Minibinder mutations at a tryptophan site on ZapD

A tryptophan on a helix of the bacterial cell division protein ZapD offers its broad indole ring to a 75-residue minibinder. All structures and outcomes described here are computed predictions, and none comes from an experiment.

Target sequence: MTDLVYEQPLNEKIRSYLRLEYLSKQLCNNLNNDHQHRCFYPLFSLCELSERCDYRNEVLKDIERNLLQLSKWQELEHIDSKQITFYIEALTQARESLQRPERCGNQLKQDRFLSALRQRFGMPGACCNFDLPQLHFWLAKPWDERRQDYQAWVSHFEPLLTPIALLLQLTRSTADYAKATAHAGFYQGDSTQALSLVRVKVDAAHGCYPTISGHKNRFAIHFVQFDQQRHSDRSIEFLLATCA

Starting binder: SKNLKFSVLETIRFAQIFPRLPEEEARAILIRYLREIGALEEGEEDIEGEVLTAEEFQKIYKMFLEVGRARAAAQ

Co-folded model of the target and the binder:
Amino acid sequence: MTDLVYEQPLNEKIRSYLRLEYLSKQLCNNLNNDHQHRCFYPLFSLCELSERCDYRNEVLKDIERNLLQLSKWQELEHIDSKQITFYIEALTQARESLQRPERCGNQLKQDRFLSALRQRFGMPGACCNFDLPQLHFWLAKPWDERRQDYQAWVSHFEPLLTPIALLLQLTRSTADYAKATAHAGFYQGDSTQALSLVRVKVDAAHGCYPTISGHKNRFAIHFVQFDQQRHSDRSIEFLLATCA
Amino acid sequence: SKNLKFSVLETIRFAQIFPRLPEEEARAILIRYLREIGALEEGEEDIEGEVLTAEEFQKIYKMFLEVGRARAAAQ
Repeated sequence: MTDLVYEQPLNEKIRSYLRLEYLSKQLCNNLNNDHQHRCFYPLFSLCELSERCDYRNEVLKDIERNLLQLSKWQELEHIDSKQITFYIEALTQARESLQRPERCGNQLKQDRFLSALRQRFGMPGACCNFDLPQLHFWLAKPWDERRQDYQAWVSHFEPLLTPIALLLQLTRSTADYAKATAHAGFYQGDSTQALSLVRVKVDAAHGCYPTISGHKNRFAIHFVQFDQQRHSDRSIEFLLATCA
Repeated sequence: SKNLKFSVLETIRFAQIFPRLPEEEARAILIRYLREIGALEEGEEDIEGEVLTAEEFQKIYKMFLEVGRARAAAQ
């Protein structure tokens, strides 16, 4: 039986990070598996998001905040911290990459091949060779060549996606999973710290999924039975991580 | 570096990330330590206003590591 992980952001920053991480994982999957034309959907989603929102300043602020804290810890005598050194080096490199003035993905807007595809990918059946002969031609290339092209396009987002992955790793590290029980399908919790992320791991064999809500210090979890689409009335054991 | 001060929140966050202590355990250790050094009266549990010096942080850091190692060994 498979444990499934559900994550609820409790602030807008973490919500944005999780959405970008979701797309980043789709890009990685497309680099490892030949999904033909379908590899373009998450790439174009990132293009659209980067055009509507400027994540750069918020990520840079978060990097600086974390570097300041890490540097304070690193200055202390006798703290043996390969992990602190790793994060400082990785975040410093990410900051340098992200400080360039252009938004990620601007260069892709000027790519004539990608622009032509992007205009049609929202249309049903738009992948026909009469609609997009250039896509038909590109798909005829060997997988290794297409993967290399895709990697080059994806790399334009690495300055944004790399620090987000590091910052989420730090956030998730603030809590390990601990056993919890939802009585009559309900769990309510609070914390002395303002929370940024609630993580729930639950066995799919229970036949239910959590709906999670919360703000700052408090959250609630309602388990819903999939088959009945109604709130569970059973005791559900799960693993909970409340990340600050 | 010797003038550094660490809030309770910063101290708990360190304990959560590196030795991977739950907040409740980190808080209990911090309360015990503050009582030991006379910074917190017996029975008082509100520590949010306390600030640790670098020396105090290094002492409690050893306590965090000891508990973290014990947790890892119990697996």

In the starting model, ZapD's W73 is surrounded by binder residues F6 from the opening loop, R13, F14 and F18 from helix 1, and F57 from helix 3. Nearby, binder E10 forms a salt bridge with target K72. Binder Q16 and I17 rest against target T174, binder R20 pairs with target D176, and E23 and R27 of binder helix 2 hydrogen-bond to target T192. Each mutant is made from, and compared with, the baseline, meaning the best design so far.

L4->K, in the binder's opening loop, ranks level with the baseline and is not kept. Leucine lies against target K72 and E75, whereas lysine makes a salt bridge to E75, and binder R13 gains a hydrogen bond to target N66. The new polar contacts may roughly repay the lost packing.

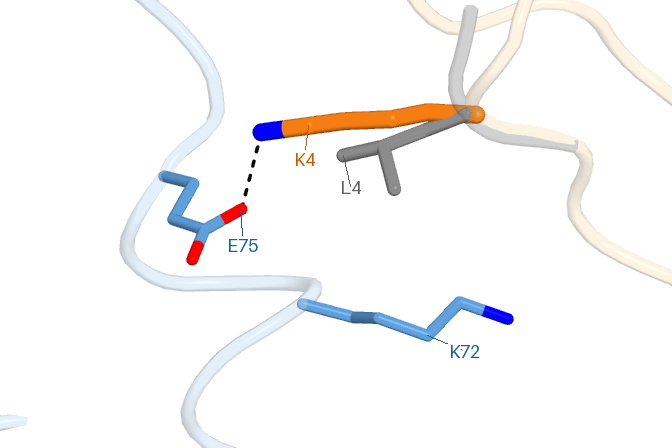
L4->K beside target K72 and E75, with the old side chain in gray, the new one in orange and target residues in blue. Throughout, dashed lines are the polar contacts of just the one model drawn; the text follows the consensus of the predictions, so the two can differ.

The combination of Q16->M, R27->K and A54->F is strongly disfavored by the calculation. In the baseline, Q16 hydrogen-bonds to the backbone of target T174, R27 bonds to target T192, and A54 in helix 3 grazes target L76. Methionine cannot donate glutamine's hydrogen bond, but the mutant has no reliable placement on ZapD, and no single mutation can be blamed.

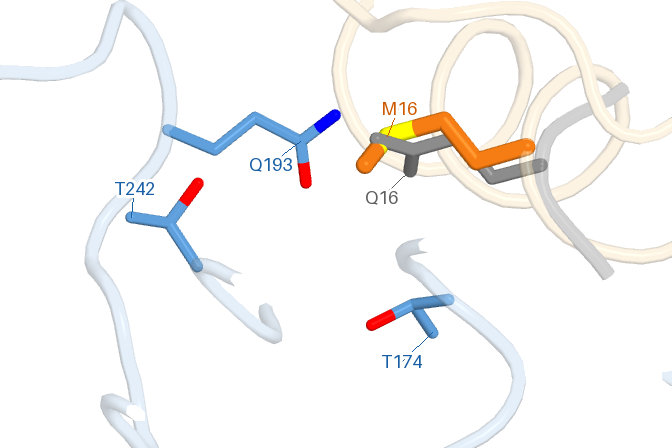
Q16->M with target T174, Q193 and T242.

With A54->K alone, the modelled interface improves, and this mutant becomes the baseline. Where alanine scarcely reaches target L76, lysine lies against it and hydrogen-bonds to the backbone of target E75. Its long stem and terminal amine seem suited to a nonpolar patch beside a backbone carbonyl. Binder R13 also replaces E10 as the hydrogen-bond partner of target Q69.

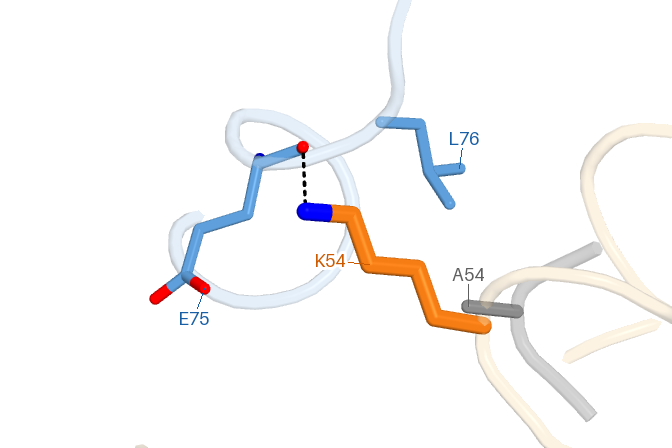
A54->K with target E75 and L76.

L4->I leaves the ranking essentially unchanged, so leucine stays. Both side chains lean on target K72 and E75, suggesting that either isomer can cover the carbon stems of these charged residues.

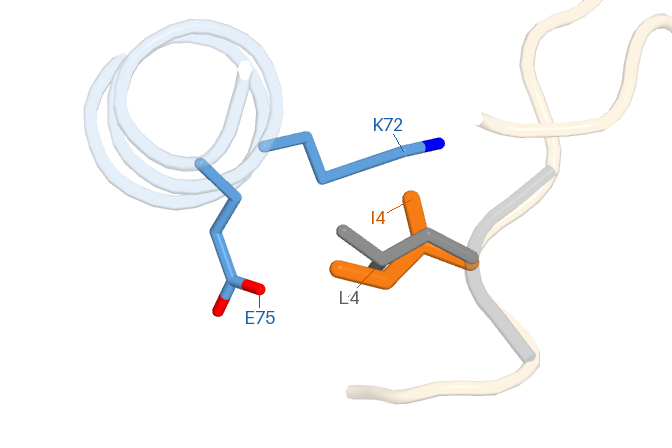
L4->I next to target K72 and E75.

Q16->Y, in helix 1, ranks far worse. Glutamine sits against target T174, while the tyrosine mutant cannot be positioned with confidence. A rigid aromatic ring may fit poorly in a space occupied by a slimmer, flexible amide.

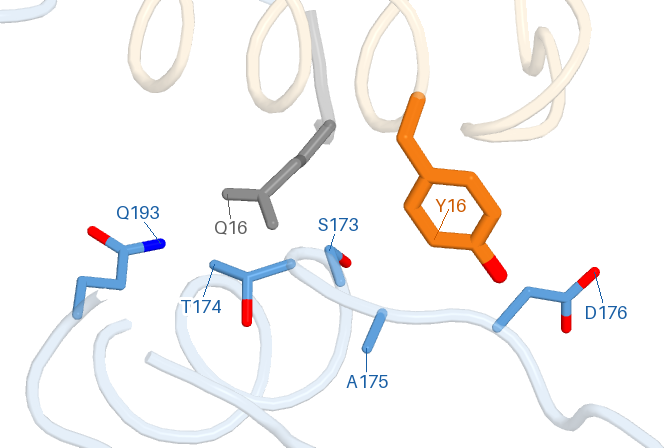
Q16->Y among target S173, T174, D176 and Q193.

A28->P, in helix 2, is neither favored nor disfavored, and the baseline stands. Neither residue makes lasting contact with ZapD. Proline can disturb a helix, and binder K54 does lose its packing against target L76, but there is no evident cost.

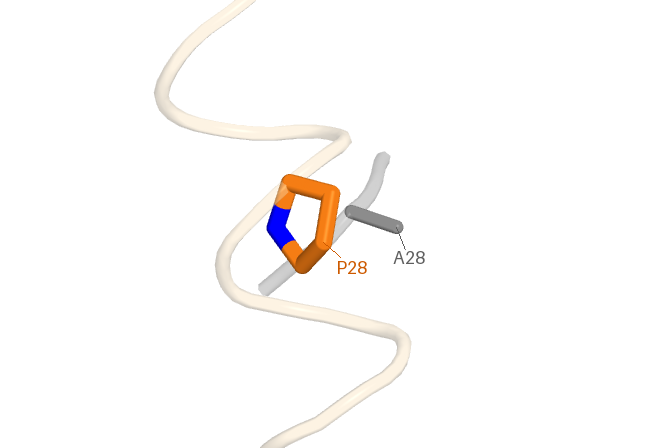
A28->P, with no target residue near enough to draw.

When L4->V is paired with R27->K, the modelled interface deteriorates sharply. Valine shortens the side chain covering target K72 and E75, and lysine removes the guanidinium group from the residue bonded to target T192. Either could matter, but there is no dependable model of the complex to distinguish them.

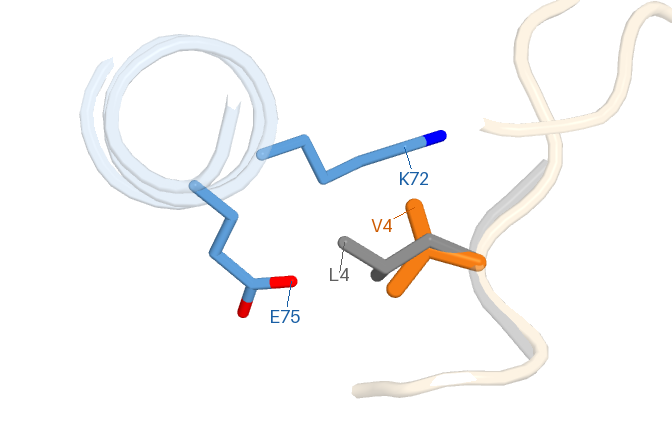
L4->V beside target K72 and E75.

The mutant carrying D46->E, K54->A and Q58->K ranks far worse. Binder D46 lies in a loop without stable target contacts, K54 engages target E75 and L76, and Q58 in helix 3 rests on target L76 and E77. Undoing the favored lysine at 54 plausibly contributes, although the starting design manages with alanine there. The mutant's contacts are too uncertain to explain so large a drop.

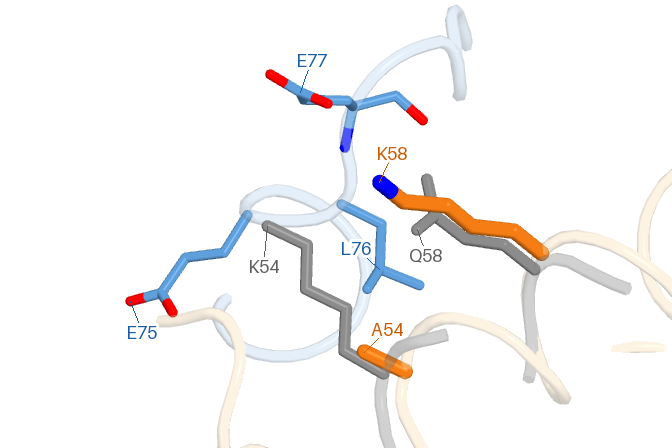
Q58->K and K54->A with target E75, L76 and E77.

The calculation weighs I17->F together with R27->E and strongly disfavors the pair, finding no convincing bound arrangement. Phenylalanine adds bulk where I17 fits against target S173 and T174, and glutamate reverses the charge of the residue bonded to target T192. Crowding and a lost hydrogen bond are both possible causes.

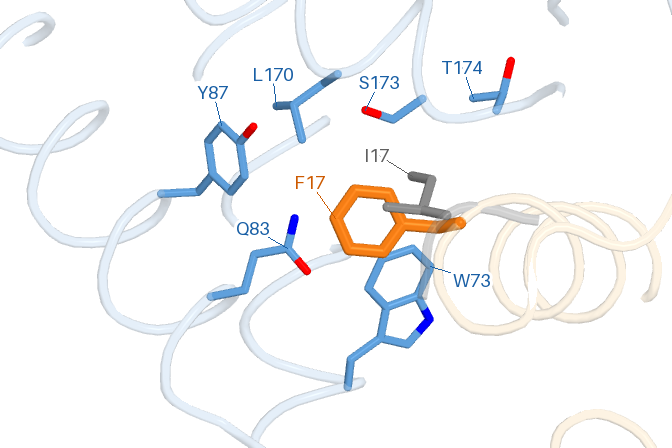
I17->F among target W73, Y87, L170, S173 and T174.

F6->Y with Q16->W also ranks far below the baseline, and its position on ZapD is unresolved. F6 nestles among target K72, W73 and L76, where an added hydroxyl might lack a partner. Tryptophan at 16 puts another large ring by target T174, echoing Q16->Y, though this pair does not isolate its effect.

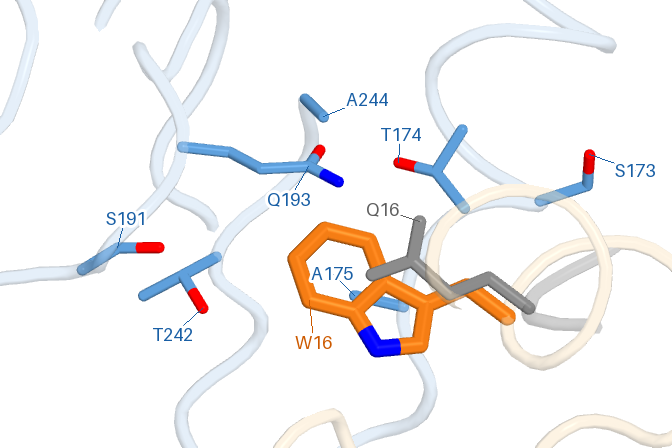
Q16->W near target S173, T174, Q193 and A244.

With I17->H, F18->W and E23->H, the modelled interface deteriorates. H17 keeps isoleucine's contacts, adds target W73 and L170, and hydrogen-bonds to target S173. H23 bonds to target T192 and Q193, where glutamate bonds to S191 and T192. W18, however, loses phenylalanine's hold on target W73, Q83 and I84, and the hydrogen bonds from binder R13 to target Q69 and binder R27 to target T192 disappear. The lost aromatic packing may outweigh the gains at 17, but the mutations are not tested separately.

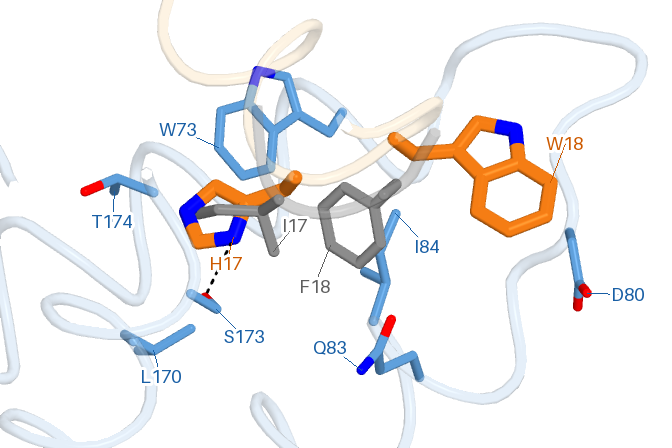
I17->H and F18->W with target W73, Q83, I84, L170, S173 and T174.

R20->L, in the loop after helix 1, is heavily disfavored. Arginine forms a salt bridge with target D176, which leucine cannot do, and the mutant has no trustworthy docked structure. Since nothing else is mutated, this charge pair appears important for positioning the binder.

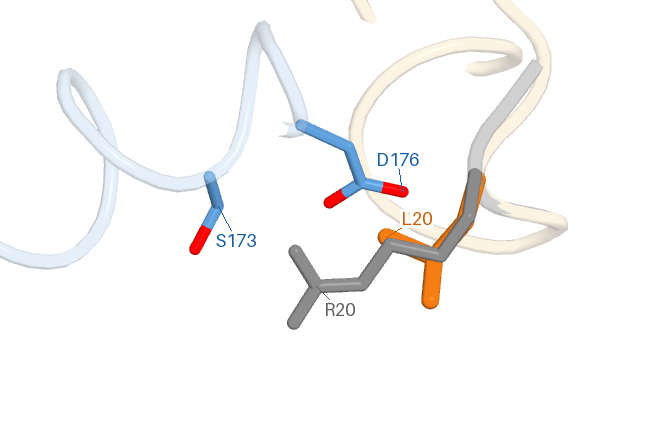
R20->L with target S173 and D176.

L4->T plus Q58->A ranks better, and both mutations enter the baseline. Threonine preserves the packing against target K72 and E75 and adds a hydrogen bond to E75, while alanine gives up most of glutamine's contact with target L76 and E77. The backbone of binder S1 now bonds to E75, and binder K54 trades its hydrogen bond to that residue for packing. Binder E10 takes back the bond to target Q69 from R13. A better polar fit around E75 could explain the gain, but so could trimming position 58.

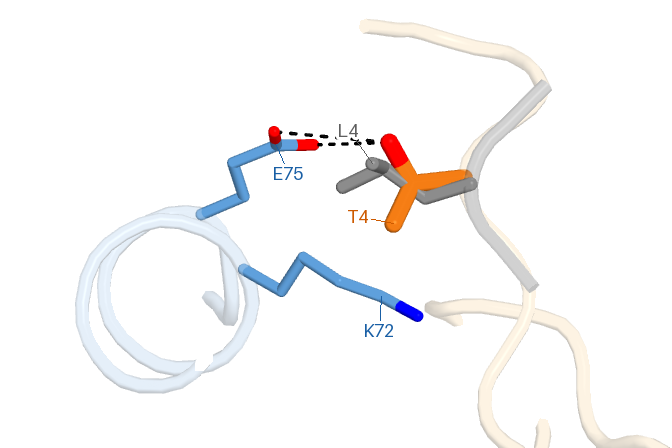
L4->T alongside target K72 and E75.

Introducing R13->Y and F14->Y into helix 1 makes the ranking much worse and leaves the binder without a credible placement. Both original residues lie against target W73, and F14 also touches target I79. The close fit around the indole may not accept a ring in place of flexible arginine, an extra hydroxyl at 14, or the two together.

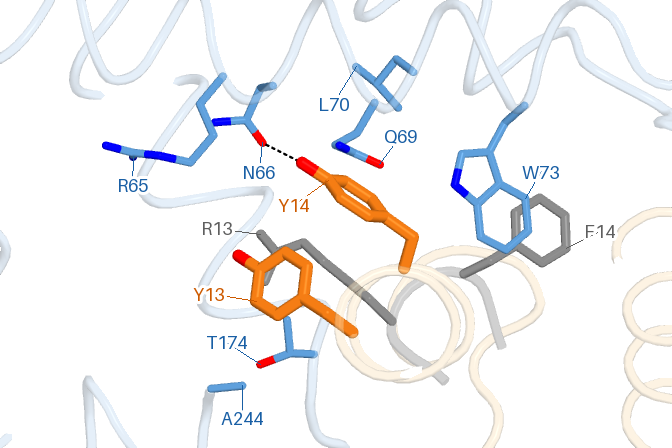
F14->Y and R13->Y with target N66, Q69, L70 and W73.

T4->I, P19->L and A28->P are together favored by the calculation and are carried forward. Isoleucine still covers target K72 and E75 but loses threonine's hydrogen bond, and positions 19 and 28 have no persistent target contact before or after. Elsewhere, binder E10 gains packing on target K72, binder F14 reaches target L76, and the backbone of binder F18 bonds to target Q83, while binder K54 loses a salt bridge to target E75. Removing proline at 19 may let helix 1 settle more closely. That would fit the earlier neutral results for I4 and P28, but P19->L is never tested alone.

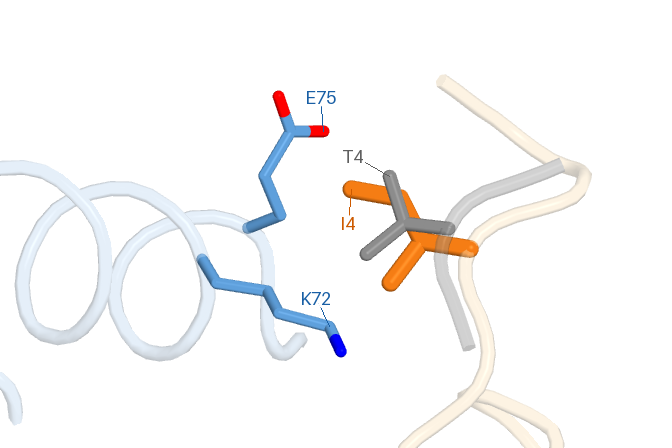
T4->I against target K72 and E75.

R27->K by itself makes no appreciable difference, and arginine is retained. In this baseline, either residue only brushes target T192. This casts some suspicion on the mutations that accompany K27 in earlier mutants, although R27 makes a hydrogen bond in those baselines and may matter more there.

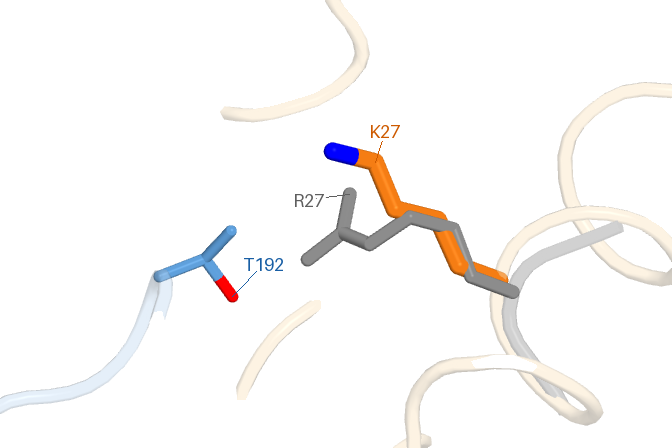
R27->K near target T192.

I4->R combined with Q16->H ranks far worse, with no well-defined complex. I4 lies on target K72 and E75, while Q16 touches target T174 and now hydrogen-bonds to target Q193. Histidine may fail to reproduce glutamine's reach and geometry. The earlier tolerance of lysine at 4 points toward position 16, without clearing the arginine.

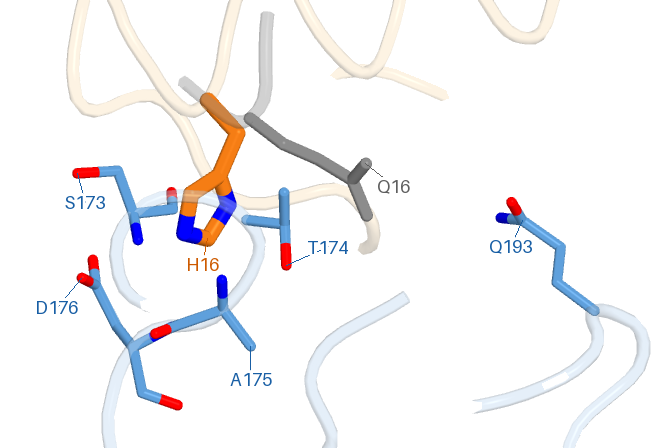
Q16->H among target S173, T174, D176 and Q193.

The best design overall carries L4->I, P19->L, A28->P, A54->K and Q58->A relative to the start. It ranks far better than the starting binder, and its interface is predicted with confidence.

Final binder: SKNIKFSVLETIRFAQIFLRLPEEEARPILIRYLREIGALEEGEEDIEGEVLTKEEFAKIYKMFLEVGRARAAAQ

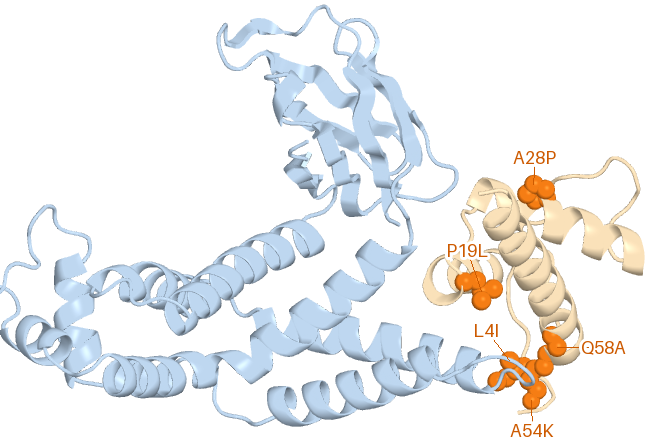
The whole final complex, with ZapD in pale blue, the binder in pale orange and side chains that differ from the start as orange spheres.

Against this site, the predictions favor a largely aromatic cover over target W73 and its neighbors L76, I79 and I84, supplied by binder F6, F14, F18, F57 and Y61, with R13 alongside the indole. Polar contacts surround it: binder E10 meets target Q69 and K72, binder E23 meets target T192 and Q193, and binder R20 pairs with target D176. Single mutations give the clearest support to arginine at 20, glutamine at 16 beside target T174, and lysine at 54, which in the final model lies on target E75 and forms a salt bridge with E77. Isoleucine remains at 17, while position 4 accommodates leucine, isoleucine, lysine or threonine.

The calculations argue against replacing the charge at 20 with leucine or putting a ring at 16, and every mutant lacking Q16 ranks far worse. Enlarging the phenylalanines around target W73 also looks unfavorable, though that evidence comes only from combined mutations.